A lone histidine supplies the only aromatic side chain in this binding site on acylphosphatase. It sits on a helix beside a stretch of β-sheet, in a surface that mixes valines and alanines with acidic residues and arginines. The binder is a nanobody, numbered sequentially along its chain.

Target sequence: MSEQTEDRRRAHVFVTGRVQGVFFRATTRDRAEAVGVDGWVRNLEDGRVEAVFEGTDEQVTEMVEFCHEGSPAASVEAVEVEREPPEGLSGFDVRR

Starting nanobody: EVQLVESGGGLVQAGGSLRLSCVASGITLSTKYTAWYRQPPGNERDWVATIIDDWTLYADSVKGRFTVSRDNAKNTLYLQMNSLEPEDTATYYCWDFKNKIWGQGTLVTVSS

Structure prediction before any mutation:
């Protein structure tokens, strides 16, 4: 394993809007796999979507940009982002 | 009595620069998350840039041309826009995470 990528970032994201029941989580996973970012996504009981993205600055930024767009049927009002220390996640999961 | 007020928009030729300001009143701007969005005519609102403490994030379409910054003493968020293109034409809004409020917007028109 190469140790050359020391710029690993972790963004903890909350998405507000009409974002549940519109394939948001599945679309997020598909995009995360294409970008190569690790993390997870889930629906919150209050109607928001919560996600974590871990990867390079570029990978995380691309996923944050995706969250503002969302799935085709979604209507995103806002994306809240918090910075966290990386945990070393591997793969991208859809959680409940 | 919480408000965000954007200013600094206007008409500018392609290749030009503008600096937008977002001044908060009735609150202190969040140091955790504040952001700029834009709404092109006839389109939905797009994310432009976010600042979280010292971490800045940019949409690919503006990366390298726009710079977001914050002046805590003036309770003001800034967006420095350089090398403007006609595609940057939009109403620009600021967003405050803590209070979950939008500003009223400032129009930027970039002519060729």

Every structure and effect described here is a prediction, and none rests on a binding measurement.

At the start, the nanobody's framework residues Tyr37 and Trp47 meet that histidine, the target's His68. In CDR1, Tyr33 lies along the target's strand from Val79 to Val81, hydrogen-bonding to the Val79 backbone. CDR2 places Trp55 between helix and sheet and pairs Asp54 with the target's Arg83, while Trp95 and Phe97 of CDR3 touch the target's Ala78 and Glu80, respectively. Each variant is made from the baseline, the best design so far, and compared with it.

## Variant 1: positions 52 and 58

With Ile52→Pro and Tyr58→Lys, both in CDR2, computed binding goes down. In the baseline, Ile52 rests on the target's Val81 and Tyr58 grazes its Thr61. The variant has no reliable predicted pose, so its contacts are unknown. Proline may distort the loop, but either mutation could be responsible.

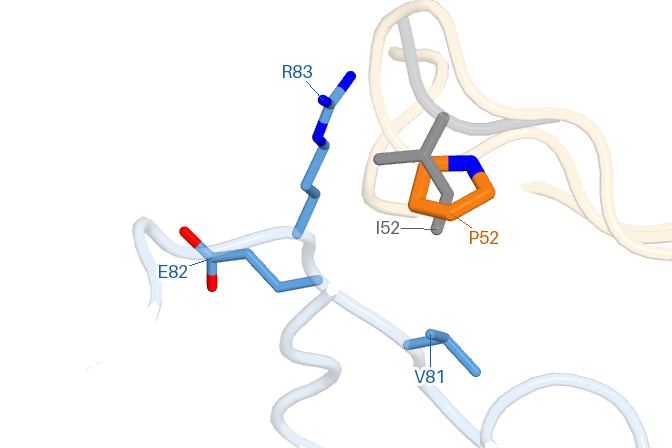
Ile52→Pro near the target's Val81, Glu82 and Arg83, with the old side chain gray, the new one orange and target residues blue. The close-ups each come from a single predicted structure, whose polar contacts are dashed; some don't hold up in repeat predictions, and the text doesn't count them.

## Variant 2: positions 57 and 97

The pair Leu57→Met and Phe97→Met outperforms the baseline in silico by a wide margin. Leu57 in CDR2 only brushed the target's Thr61 and Val81, whereas Met57 settles against Thr61 and Val64 on the helix. Methionine's longer, unbranched chain plausibly reaches a surface that leucine cannot. Met97 lies against the target's Glu80, as Phe97 did. Their shares of the gain cannot be separated here, and both enter the baseline.

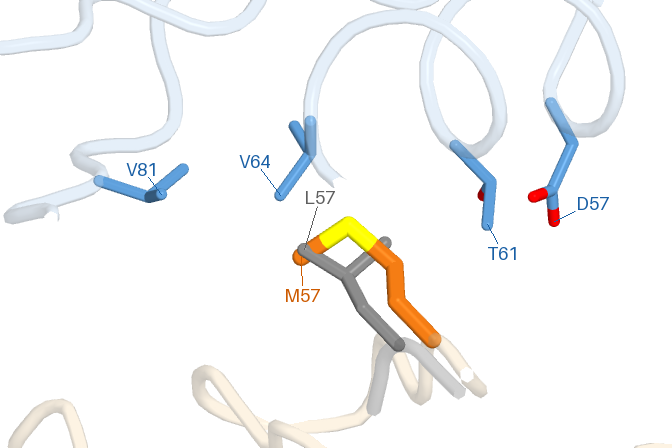
Leu57→Met with the target's Asp57, Thr61, Val64 and Val81.

## Variant 3: position 55

Trp55→Phe sends computed binding sharply down. The tryptophan contacts the target's Arg9, Ala11, Val60 and Arg83 and, in this baseline, hydrogen-bonds to its Asp57. No dependable pose emerges with phenylalanine. It is aromatic too, but smaller and without the indole NH, which suggests that the spot needs more than a ring alone.

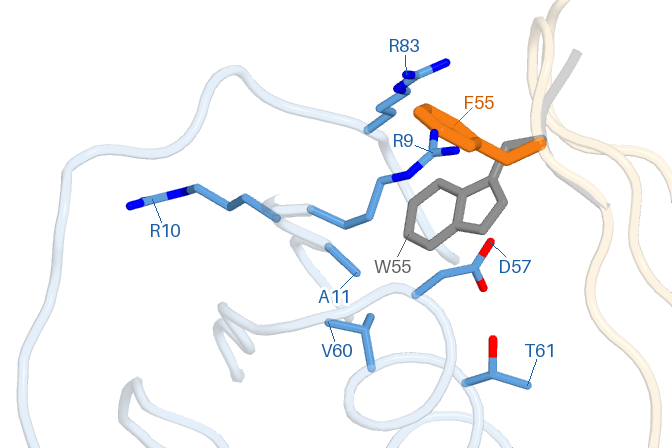
Trp55→Phe laid onto the earlier design's pose, with the target's Arg9, Ala11, Asp57, Val60 and Arg83.

## Variant 4: positions 55 and 58

Combining Trp55→Gln with Tyr58→Trp underperforms badly in silico. Tyr58 had only skimmed the target's Thr61 and Glu65, and the variant cannot be placed with confidence. Glutamine can donate a hydrogen bond but lacks tryptophan's broad face. Given the phenylalanine result, losing Trp55 could be enough, although Trp58 may also contribute.

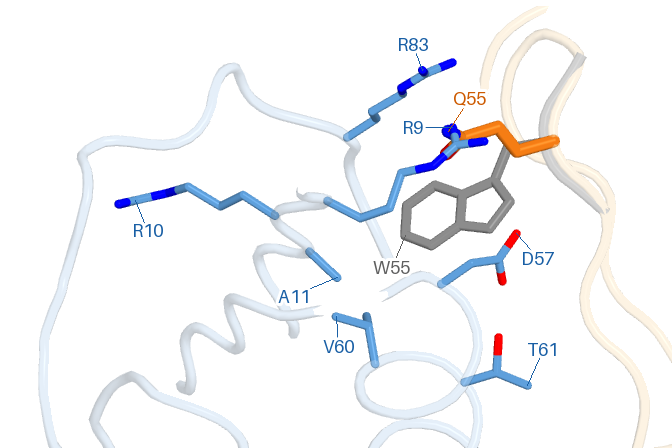
Trp55→Gln superimposed on the earlier design's pose, among the target's Arg9, Ala11, Asp57, Val60 and Arg83.

## Variant 5: positions 33 and 59

Computed binding goes down steeply with Tyr33→Trp and Ala59→Asn. In the baseline, Tyr33 leans on the target's Val81, and Ala59 in CDR2 lightly touches its Glu65. Both replacements add bulk, and no convincing pose results. Crowding is possible, but cannot be assigned to either position.

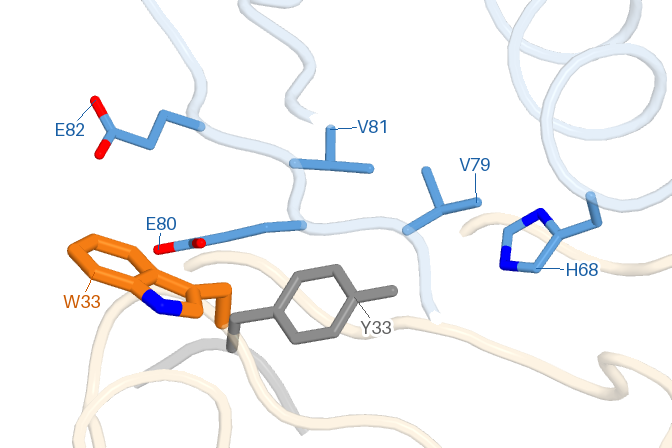
Tyr33→Trp beside the target's His68 and its strand from Val79 to Glu82.

## Variant 6: position 52

On its own, Ile52→Phe greatly underperforms in silico. Isoleucine fits against the target's Val81, while the phenylalanine variant yields no trustworthy pose. Both residues are hydrophobic, so shape is the likely issue: a rigid ring may not fit where a compact, branched chain does.

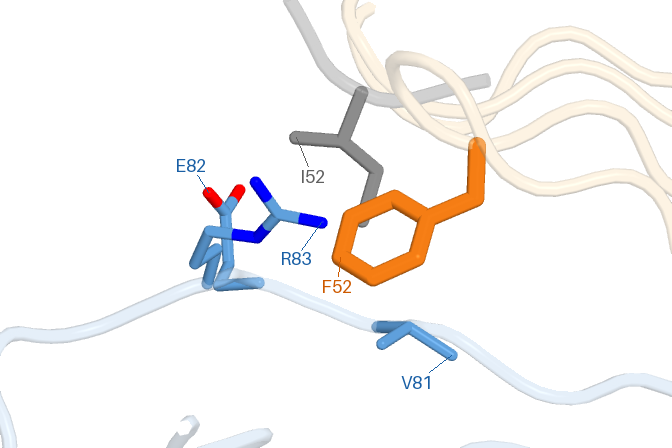
Ile52→Phe near the target's Val81, Glu82 and Arg83.

## Variant 7: position 33

Tyr33→Asn outperforms the baseline in silico and is carried forward. Where tyrosine pressed on the target's Val81, asparagine only grazes Val79, Glu80 and Val81.

The larger changes occur elsewhere. The nanobody's Tyr37 leaves the target's His68 to rest on Ala78 and hydrogen-bond to the Val79 backbone. The nanobody's Glu44 gains a hydrogen bond to the target's Ser75, and Trp47 loses touch with the target's Val64. A smaller residue at 33 seems to let the framework settle against the strand.

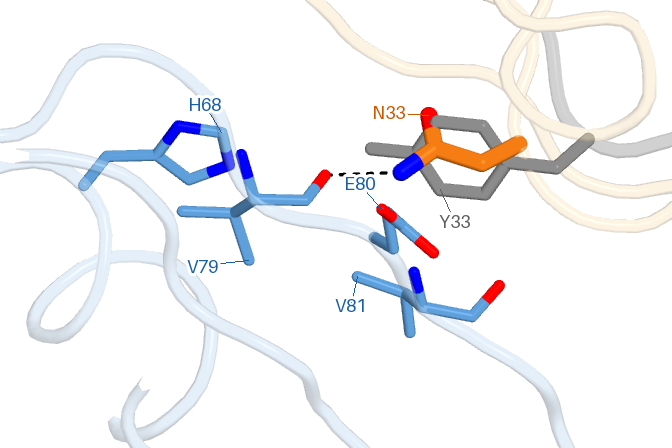
Tyr33→Asn with the target's His68, Val79, Glu80 and Val81.

## Variant 8: position 97

Under the reversion Met97→Phe, computed binding goes down. The ring touches the target's Val81 as well as Glu80, but the interface partly returns to its earlier arrangement. Tyr37 regains its hydrogen bond to the target's His68 and leaves Ala78, and Glu44 loses the target's Ser75. Methionine is preferred in this background, perhaps because it bends to accommodate the new seating.

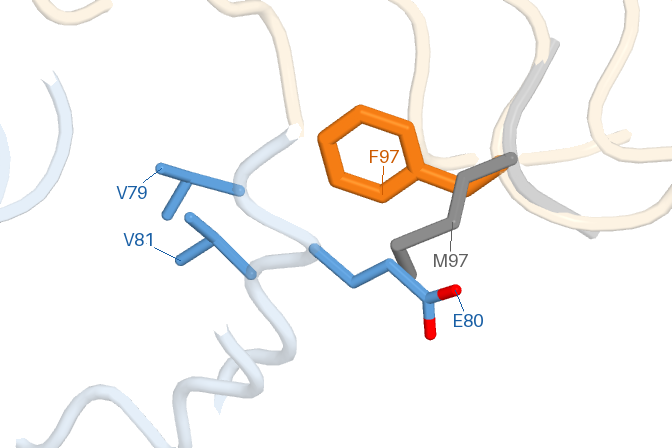
Met97→Phe against the target's Val79, Glu80 and Val81.

## Variant 9: positions 54 and 97

Asp54→Thr together with Met97→Lys underperforms heavily in silico. Thr54 makes only glancing contact with the target's Arg83, as Asp54 does by this stage. Lys97 stays against the target's Glu80 and adds a salt bridge to Glu82, while Tyr37 slips off the target's Ala78. Whichever mutation causes the loss, the new charge pair does not offset it.

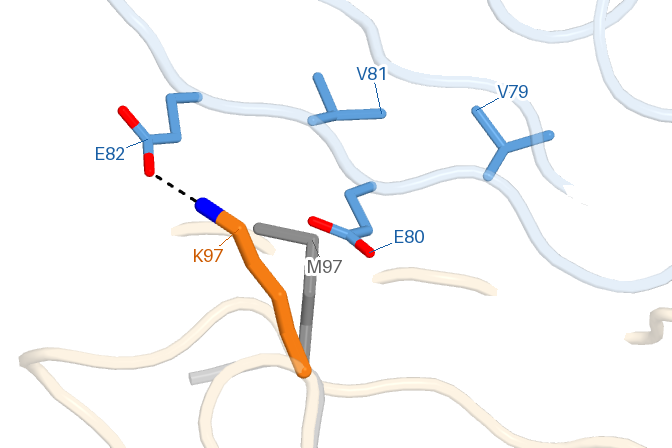
Met97→Lys along the target's strand from Val79 to Glu82.

## Variant 10: positions 33 and 54

Computed binding goes up with Asn33→Gly and Asp54→Pro, and both join the baseline. Gly33 keeps just a faint contact with the target's Val81. Pro54 sits against the target's Arg83, which aspartate had merely brushed.

Their neighbours engage too: Ile52 extends to the target's Glu82 and Arg83, and the Asp53 backbone hydrogen-bonds to Arg83. Some contacts disappear, including the hydrogen bond from Trp55 to the target's Thr61. Glycine may make room while proline stiffens CDR2, but neither is tested alone.

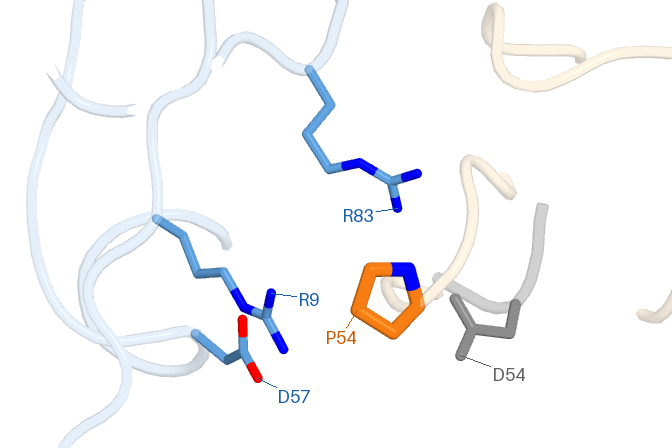
Asp54→Pro with the target's Arg9, Asp57 and Arg83.

## Variant 11: positions 32 and 100

Lys32→Gly in CDR1 and Lys100→Gly in CDR3 together outperform the baseline in silico, and are kept. The lysines formed salt bridges with the target's Glu82 and Glu80, respectively, and neither glycine makes a lasting contact. The contacts do not explain this gain. Exposed salt bridges often contribute little, because forming them costs hydration and side-chain freedom.

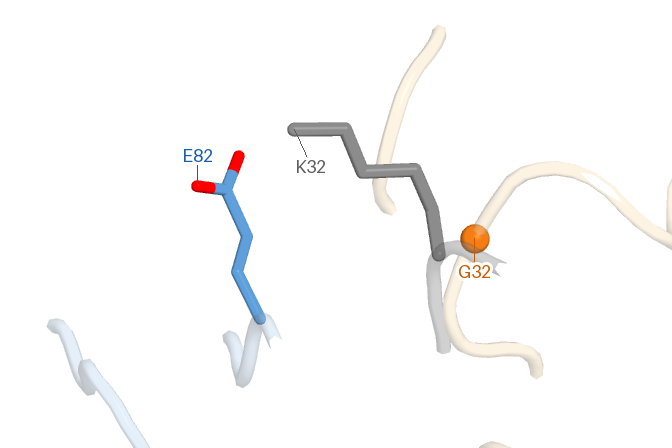
Lys32→Gly beside the target's Glu82.

## Variant 12: positions 50 and 53

Thr50→Ile and Asp53→Tyr, both in CDR2, drive computed binding far down. Thr50 lay just within reach of the target's His68 and Val81, and Asp53 bonded to its Arg83 through the backbone. With no credible pose for the variant, added bulk and an altered loop shape both remain possible causes.

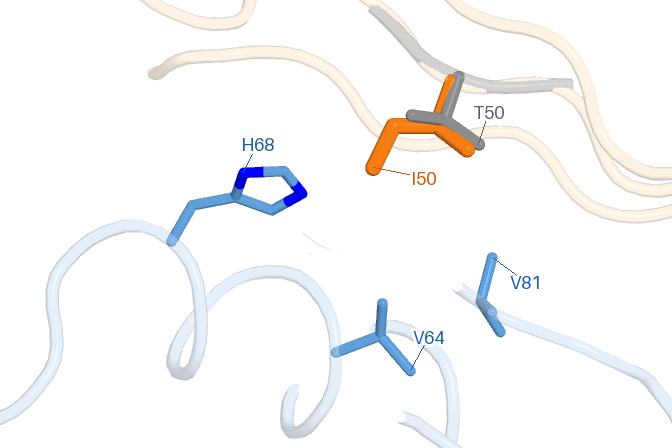
Thr50→Ile laid onto the earlier design's pose, near the target's Val64, His68 and Val81.

## Variant 13: positions 33 and 58

The variant carrying Gly33→Ala and Tyr58→Asp underperforms in silico. Alanine grazes the target's Val81 much as glycine did. Tyr58 had a backbone hydrogen bond to the target's Glu65, whereas Asp58 brings a negative charge close to that glutamate. Repulsion is a reasonable explanation, though the extra methyl group at 33 may also cost something.

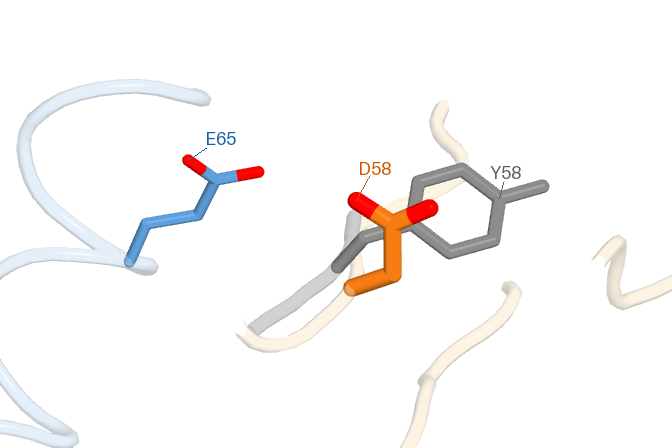
Tyr58→Asp next to the target's Glu65.

## Variant 14: positions 33 and 54

With Gly33→Val and Pro54→Gly, computed binding goes down a long way. Position 33 loses its light touch on the target's Val81, position 54 comes away from Arg83, and Ile52 no longer reaches the target's Glu82. Valine could hold the nanobody off the strand, glycine could loosen CDR2, or both.

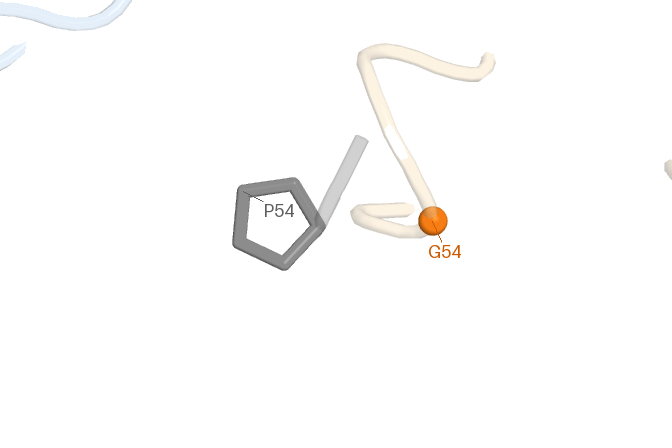
Pro54→Gly, with the old binder laid onto the new pose and no target residue close enough to draw.

## Variant 15: positions 52 and 57

Ile52→Thr plus Met57→Ala underperforms by a large margin in silico. Isoleucine covered the target's Val81, Glu82 and Arg83, but threonine only skims Val81 and Arg83. Alanine keeps the target's Glu65 and gives up Thr61 and Val64. Pro54 also shifts from the target's Arg83 to Arg9. Trimming both hydrophobic side chains probably leaves CDR2 poorly supported.

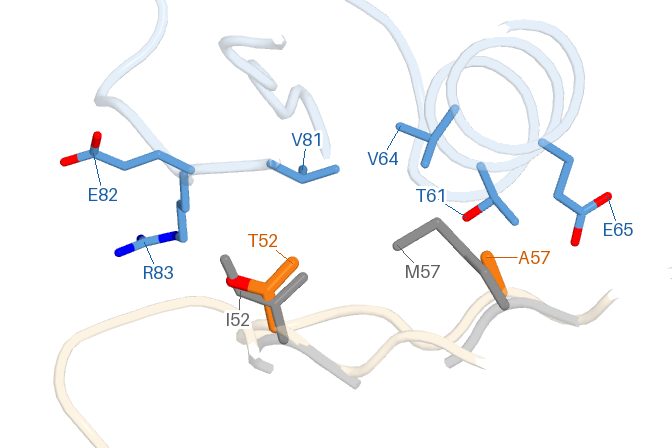
Met57→Ala and Ile52→Thr with the target's Thr61, Val64, Glu65, Val81, Glu82 and Arg83.

## Variant 16: positions 33 and 97

Gly33→Tyr and Met97→Thr bring computed binding down severely. In the baseline, Gly33 is barely in contact with the target's Val81, and Met97 spans Glu80 and Val81. The variant's pose is too uncertain to read. Tyrosine restores bulk whose removal helped earlier, and threonine lacks methionine's reach, so either could matter.

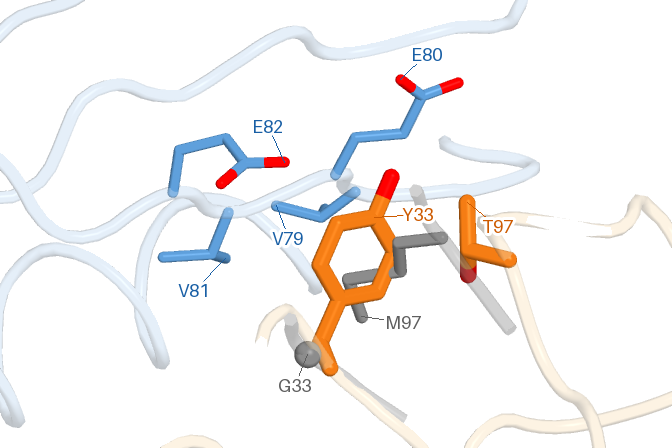
Gly33→Tyr and Met97→Thr along the target's Val79, Glu80, Val81 and Glu82.

## Variant 17: position 53

The single mutation Asp53→Gly strongly underperforms in silico. The backbone hydrogen bond to the target's Arg83 disappears, even though glycine retains the necessary atoms. Pro54 comes off Arg83 too, Ile52 leaves the target's Glu82, and Trp55 trades its hydrogen bond to the target's Asp57 for one to Thr61. The aspartate probably helps hold the loop in shape, so a backbone contact can still depend on the side chain.

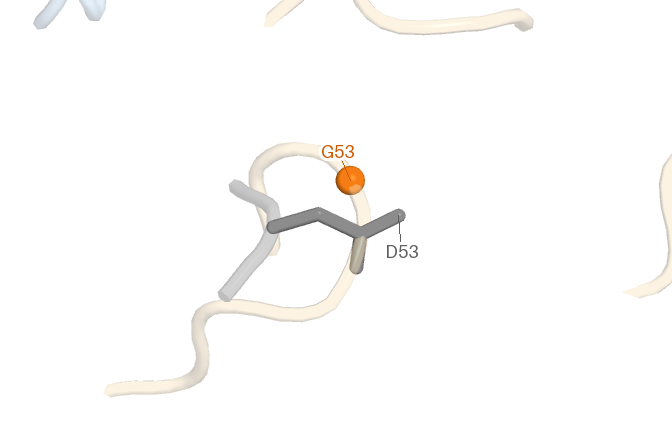
Asp53→Gly, with no target residue near enough to be drawn.

## Variant 18: position 33

For Gly33→Leu, computed binding goes down markedly. Leucine makes fuller contact with the target's Val81 than glycine did, but Tyr37 loses both the target's Ala78 and its hydrogen bond to the Val79 backbone. Trp95 also leaves Ala78, and the nanobody's Asp60 ends up near the target's like-charged Glu69. The leucine appears to act as a wedge, gaining a local contact at the expense of the wider fit.

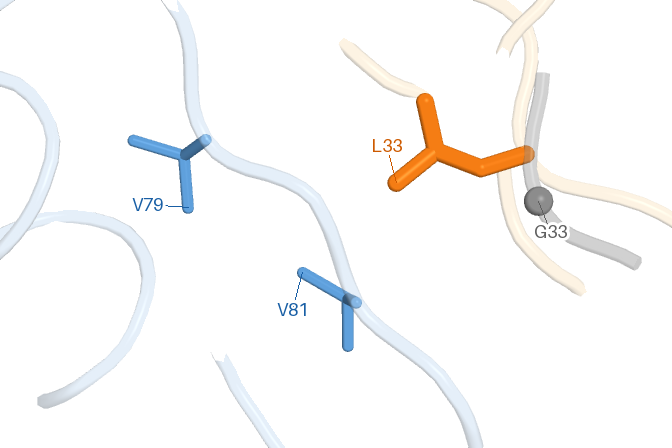
Gly33→Leu beside the target's Val79 and Val81.

## What this target wants

The best design overall is variant 11, which carries Lys32→Gly, Tyr33→Gly, Asp54→Pro, Leu57→Met, Phe97→Met and Lys100→Gly. It far outperforms the starting nanobody in silico, and its interface is predicted with confidence.

Final nanobody: EVQLVESGGGLVQAGGSLRLSCVASGITLSTGGTAWYRQPPGNERDWVATIIDPWTMYADSVKGRFTVSRDNAKNTLYLQMNSLEPEDTATYYCWDMKNGIWGQGTLVTVSS

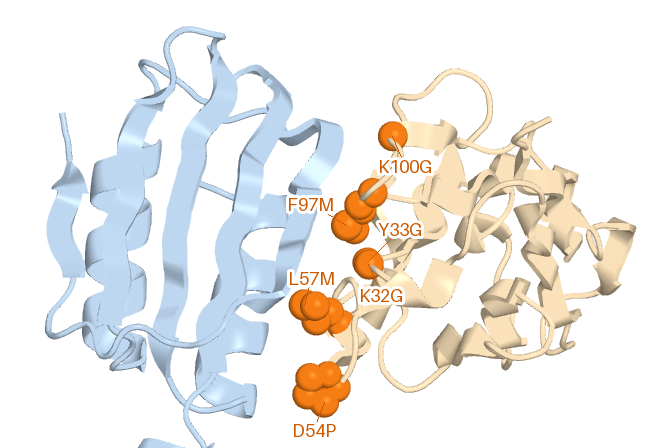
The whole final complex, with the target pale blue, the binder pale orange and the side chains that differ from the start as orange spheres.

The predictions favor a CDR2 that bridges the target's helix and sheet. Position 55 calls for tryptophan, with a broad face for the target's Arg9, Ala11, Val60 and Arg83 and a hydrogen-bond donor for its Asp57. Position 52 suits a compact hydrophobic residue such as isoleucine, and Asp53 appears to keep the loop against the target's Arg83. Pro54 and Met57, each introduced alongside another mutation, fit against that arginine and the helix, respectively.

Along the target's strand from Ala78 to Val81, the predictions favor little or no side chain at nanobody position 33, which seems to let Tyr37 reach the Val79 backbone. Trp95 and a flexible methionine at 97 cover the same strand. On the helix, Trp47 rests on the target's Glu65 and His68, and Glu65 also pairs with the nanobody's Lys63 and the Tyr58 backbone.

The predictions argue against bulk at 33, phenylalanine at 52, 55 or 97, glycine at 53 and, less certainly, an acidic residue at 58. Lysines facing the target's Glu80 and Glu82 bring no evident benefit, and close fit appears to matter more here than extra salt bridges.